Q: The target is a bacterial endonuclease.

Target sequence: MNRVLKIYDALYKYYGPQSWWPGDDWFEVTIGAILTQNTSWKNVEKAIENLKVEGVLSPQKLCDLEENRLSNLIKPAGFYNVKSKRIKNFLNWLKQYDFDLEKIKEKDFLRLRDELLSIKGIGNETADSILLYAFEYPIFVVDAYTKRMFKRLGLVDSDTYEKVQTFFEDNLKRDLKLYNEYHALIVKHSKDICKKTPKCDDCFLKEECSYYLEQKNKR

Starting minibinder sequence: NPLNTPQGKADRKDEFKEIDLATEDEEYKAVLKTAYIIIKEAGFTENEIREFLYAYLEYIKGKLLSTPEELVAAFETMYAELLAERAAQ

All structures and binding effects here are computational predictions, not experimental measurements.

In the first trial, binder Y54, on helix 3, hydrogen-bonds to target Q37 and rests against N38, F79, V82, K83 and R86. Does Y54→H make this a weaker binder?

A: Yes, it is predicted to be much weaker, with no reliable bound pose. The smaller, more polar histidine may suit target F79 and V82 poorly.

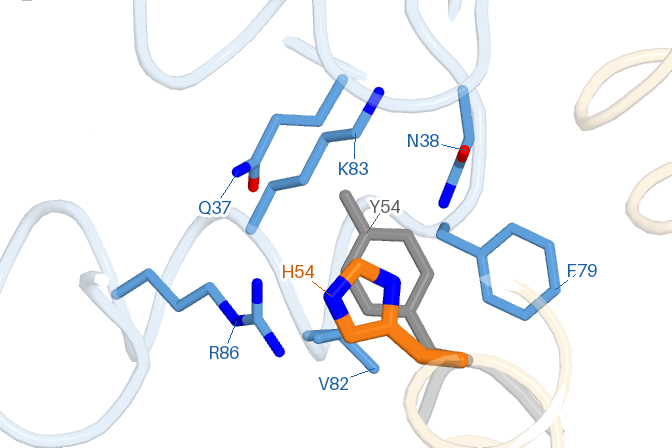
Y54→H overlaid on the earlier pose near target F79 and V82, with the old side chain gray, the new one orange and target residues blue. Throughout, dashed lines are the polar contacts of just the one model drawn; a bond that most other predictions lack is treated as absent in the text.

Q: Binder D25, in a loop, forms a salt bridge with target K196. Is D25→Y expected to enhance or reduce affinity?

A: It is expected to reduce it greatly. The binder's placement becomes uncertain, plausibly because tyrosine offers the lysine no negative charge.

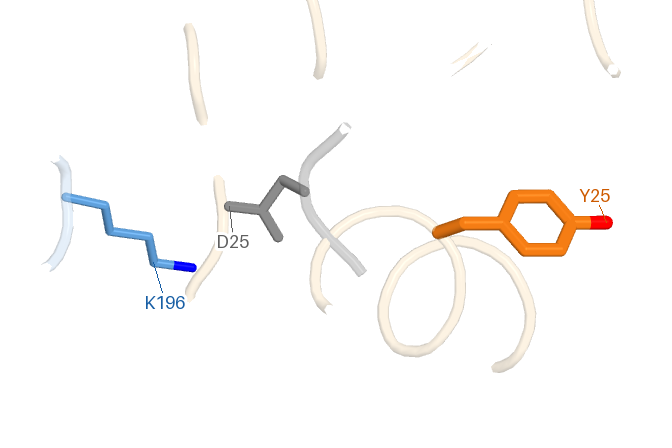
D25→Y overlaid on the earlier pose beside target K196.

Q: Binder E58, on helix 3, makes a salt bridge with target R86. What does E58→Q do to affinity?

A: It sharply reduces predicted affinity, and no dependable complex emerges. Glutamine is similar in size but neutral, which suggests that the charge matters.

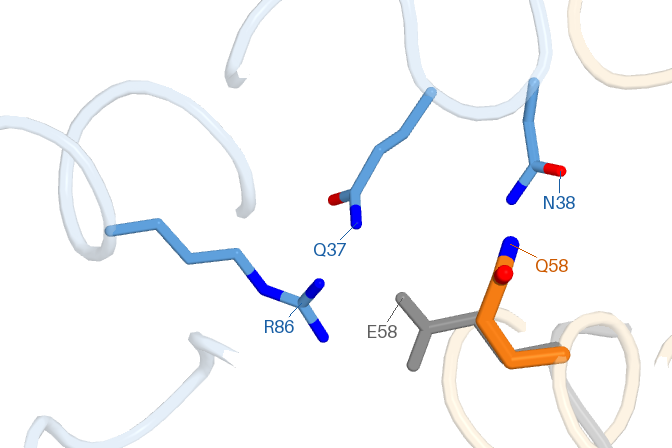
E58→Q overlaid on the earlier pose near target Q37, N38 and R86.

Q: Binder E18, on helix 1, touches target G78 and Y80 and hydrogen-bonds to the F79 backbone, while binder Y54 lies against target F79 and V82. Would you expect E18→Q + Y54→A to destabilise the complex?

A: Yes, it is predicted to be strongly destabilised, with no trustworthy pose. Alanine may leave too little packing, but this trial cannot separate the mutations.

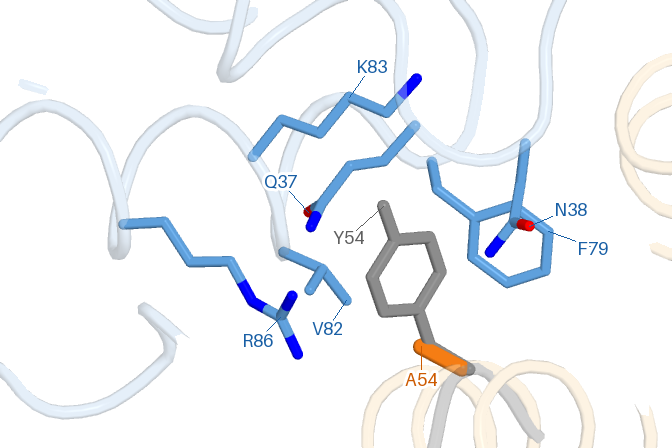
Y54→A overlaid on the earlier pose near target F79 and V82.

Q: Binder K63, on helix 3, only grazes target D159. Does K63→G weaken binding?

A: Yes, predicted binding is far weaker and the pose is unresolved. So faint a contact does not explain this, though a flexible glycine might loosen the end of the helix.

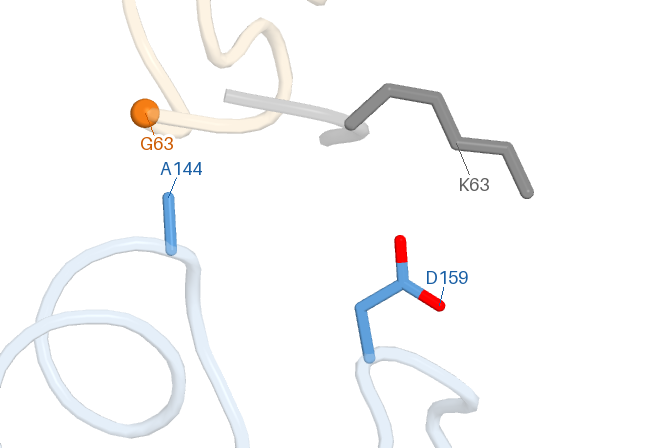
K63→G overlaid on the earlier pose near target A144 and D159.

Q: Binder E51, on helix 3, forms a salt bridge with target K85. Should E51→Y enhance affinity or reduce it?

A: A large reduction is expected. The binder cannot be placed reliably, probably because the charge pair is gone. The starting sequence remains the working design.

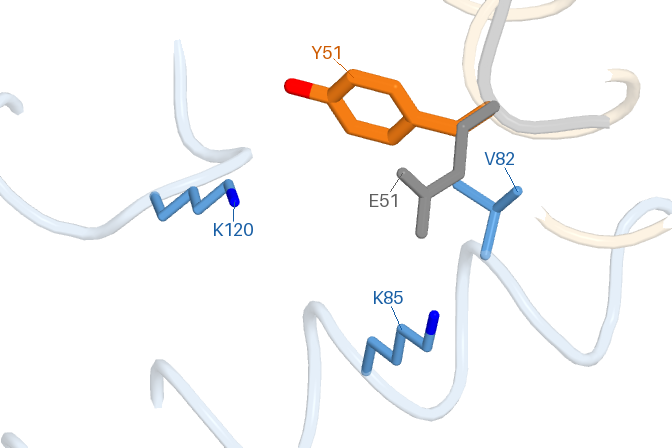
E51→Y overlaid on the earlier pose near target V82, K85 and K120.

Q: Binder R50, also on helix 3, lightly brushes target F79, N81 and V82. How does R50→E affect affinity?

A: It raises predicted affinity greatly and joins the working design. Binder E50 settles against those residues, hydrogen-bonding to the target's Y80, N81 and V82 backbone and N81 side chain, while binder Y54 loses contact with target K83. Backbone NH groups at the start of a helix welcome a carboxylate, which likely explains why glutamate suits this spot better than arginine.

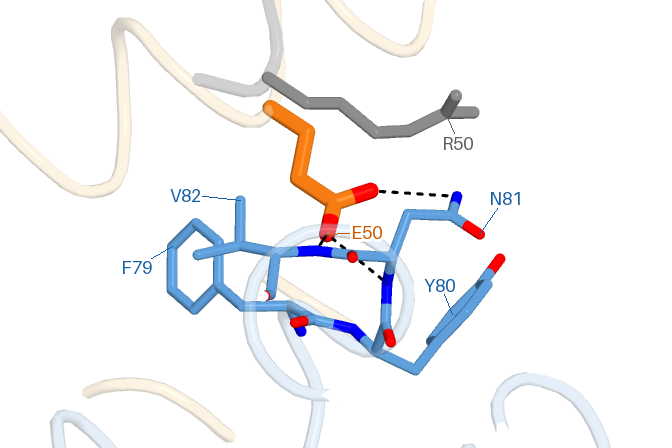
R50→E with target F79, Y80, N81 and V82.

Q: Binder L64, in a loop, nestles against target A144, K147 and R148. Would L64→Y destabilise the complex?

A: Yes, the modelled complex is less stable, so leucine stays. Tyrosine still touches target A144 and R148 and adds a hydrogen bond to the A144 backbone, but loses the packing against K147. The new bond apparently does not make up for a poorer fit.

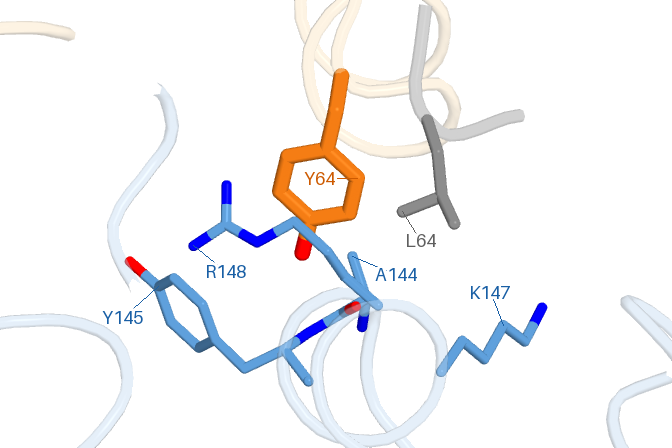
L64→Y with target A144, Y145, K147 and R148.

Q: Binder E18 contacts target G78, Y80 and the F79 backbone. Does E18→Q alone make a weaker binder?

A: No, it is predicted to be stronger, and the mutation is kept. Binder Q18 hydrogen-bonds to the backbone of target F79 and Y80, still packing against Y80 but not G78. An amide can donate hydrogen bonds as well as accept them, which may suit this loop.

Elsewhere, binder D14 gains a hydrogen bond to target Y80. Binder Y54 bonds through its backbone to target N38 and touches K83 again, while binder E50 loses its bond to the target's V82 backbone.

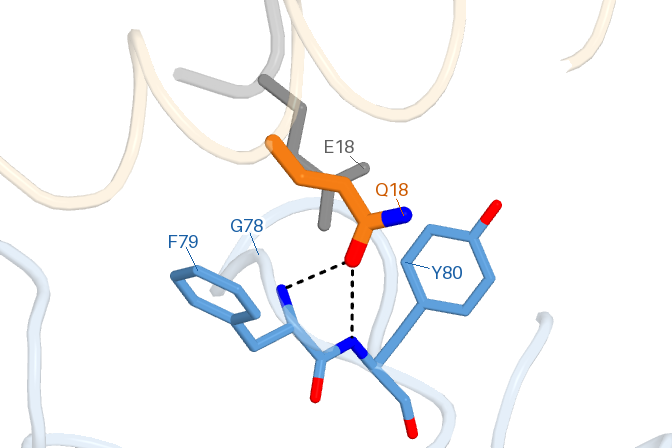
E18→Q with target G78, F79 and Y80.

Q: Binder Y54 now lies against target N38, F79, V82, K83 and R86. Is Y54→R expected to enhance or reduce affinity?

A: It is expected to reduce it severely, leaving no credible pose. A positive charge is probably unwelcome on a hydrophobic patch bordered by target K83 and R86.

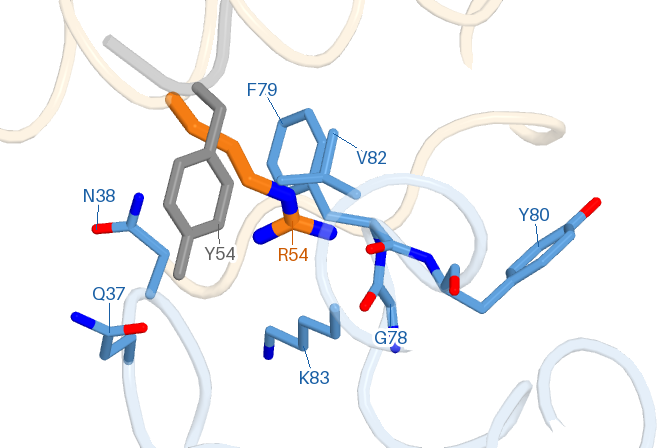
Y54→R overlaid on the earlier pose near target F79, V82 and K83.

Q: Binder S66, in a loop, scarcely reaches target K196. What does S66→E do to affinity?

A: It leaves predicted affinity about the same and is not kept. Glutamate packs against target K196 without forming a salt bridge, which seems to add little. Binder Y54 also trades its hydrogen bond with target N38 for one to the Q37 backbone.

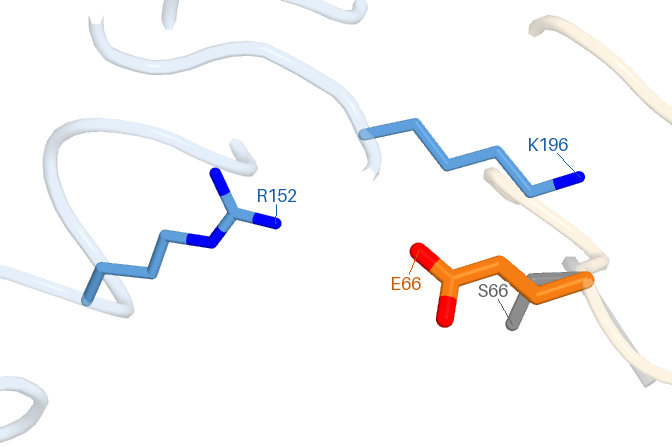
S66→E with target R152 and K196.

Q: Binder L21, on helix 1, touches target G78 and hydrogen-bonds through its own backbone to target T39. Binder Y54 still covers the patch around target F79. Would you expect L21→V + Y54→R to destabilise the complex?

A: Yes, heavy destabilisation is predicted, with no settled binding mode. Y54→R does that by itself, so the effect of L21→V is unknown.

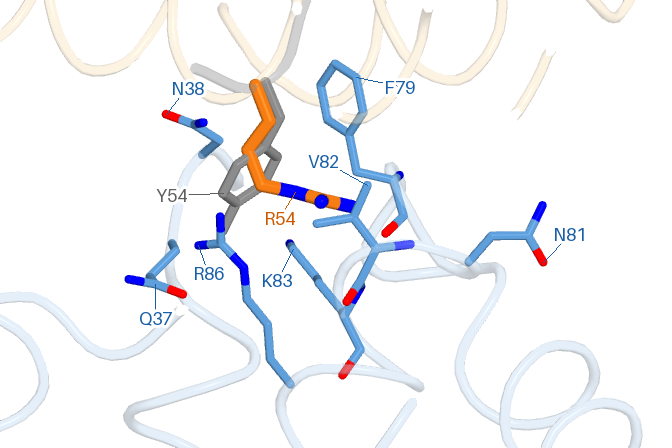
Y54→R overlaid on the earlier pose near target F79, V82, K83 and R86.

Q: With binder Y54 making those same contacts, does Y54→V weaken binding?

A: No, predicted binding is stronger, and valine enters the working design. It packs only against target F79 and V82, and binder Q18 and I19 now also pack against target F79. Binder E50 regains its bond to the target's V82 backbone but loses the one to the N81 side chain.

A compact hydrophobic group may let its neighbours close around target F79. On that reading, histidine and arginine are too polar, and alanine is possibly too small.

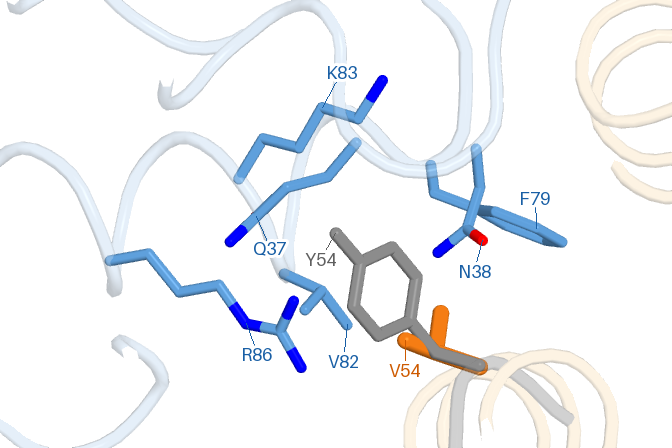
Y54→V with target N38, F79, V82 and R86.

Q: Binder S66 still only skims target K196. In this working design, should S66→E enhance or reduce affinity?

A: It is expected to do neither, so serine stays. Glutamate again leans on target K196, with little apparent benefit.

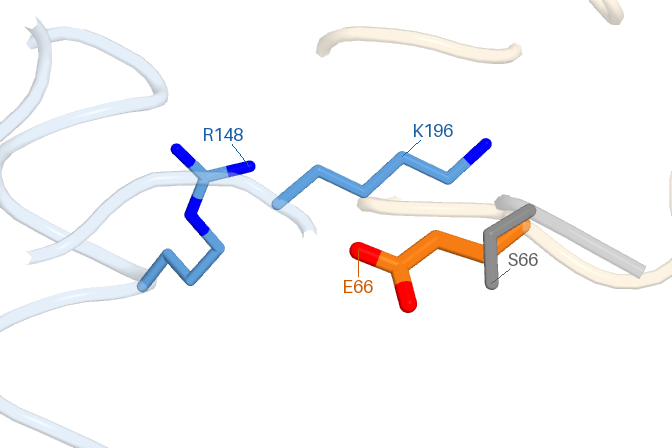
S66→E with target R148 and K196.

Q: Binder E27, on helix 2, has a salt bridge with target K196. How does E27→D affect affinity?

A: Predicted affinity is essentially unchanged, and the working design keeps glutamate. Aspartate preserves the bridge, suggesting that either length can reach the lysine.

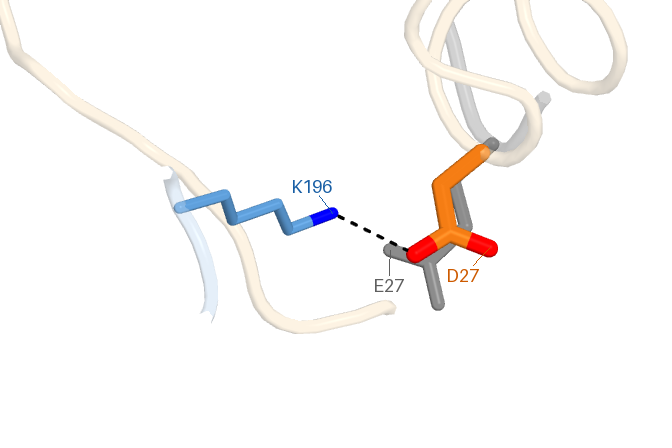
E27→D with target K196.

Q: Binder D25 also pairs with target K196. Would D25→F destabilise the complex?

A: Yes, it is predicted to be less stable, so aspartate stays. Phenylalanine loses the salt bridge and makes only glancing contact with target R148 and K196. Binder E27 gains packing against target K196, and binder E50 gains hydrogen bonds to target N81 and the Y80 backbone, but these seem insufficient. As with tyrosine here, the missing charge is the likely cost.

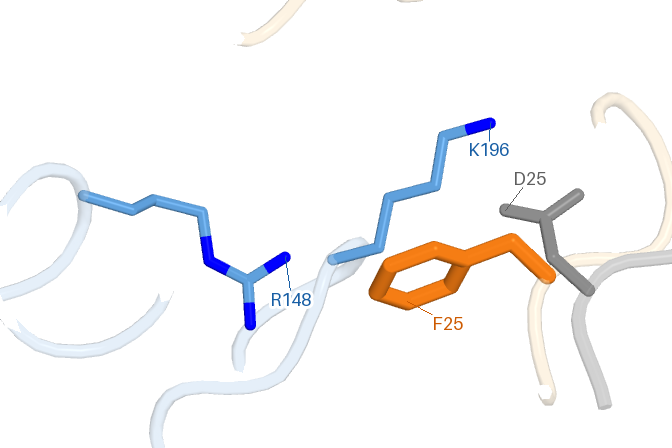
D25→F with target R148 and K196.

Q: Binder E15, on helix 1, hardly contacts target F79, and binder E27 bridges to target K196. Does E15→M + E27→D make a weaker binder?

A: No, it is predicted to be stronger, and both mutations are kept. Binder M15 still only grazes target F79, and binder D27 holds the salt bridge. Binder E50 gains packing and a hydrogen bond with target N81, plus a bond to the Y80 backbone.

Since E27→D alone changes little, the gain probably comes from methionine or from the combination. Their direct contacts do not explain it.

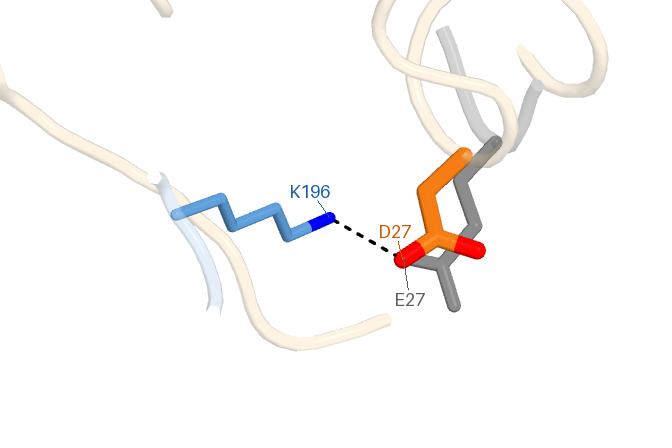
E27→D beside target K196.

Q: Which design ranks best overall?

A: The one carrying E15→M + E18→Q + E27→D + R50→E + Y54→V. It has a confidently modelled interface and is predicted to bind far better than the start.

Its sequence: NPLNTPQGKADRKDMFKQIDLATEDEDYKAVLKTAYIIIKEAGFTENEIEEFLVAYLEYIKGKLLSTPEELVAAFETMYAELLAERAAQ

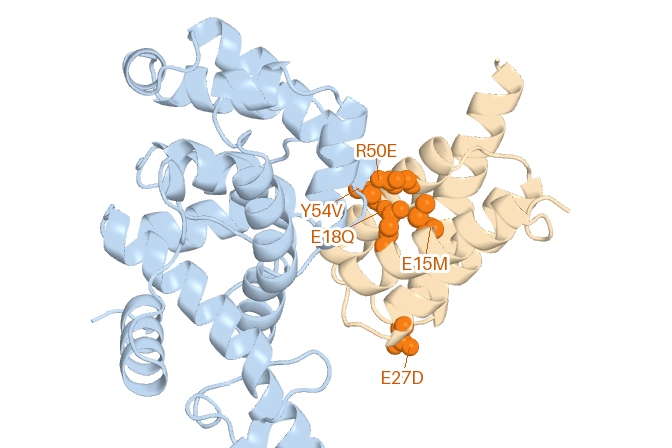
The whole final complex, with the target pale blue, the binder pale orange and side chains that differ from the start as orange spheres.

Q: What does this target want from a binder?

A: The predictions favour a close fit around target F79 and V82. Binder I19, A22, L53 and V54 supply hydrophobic packing there, with valine preferred over tyrosine at 54. Binder E50 and Q18 hydrogen-bond to the neighbouring target backbone, and glutamate at 50 brings the largest predicted gain.

They also favour acids facing the target's basic residues: binder D25 and either acid at 27 for target K196, binder E51 for target K85, and binder E58 for target R86. Leucine at binder position 64 suits the patch formed by target A144, K147 and R148.

On the binder, they argue against removing the charge at 25, 51 or 58, and against arginine at 50, histidine or arginine at 54, glycine at 63 and tyrosine at 64.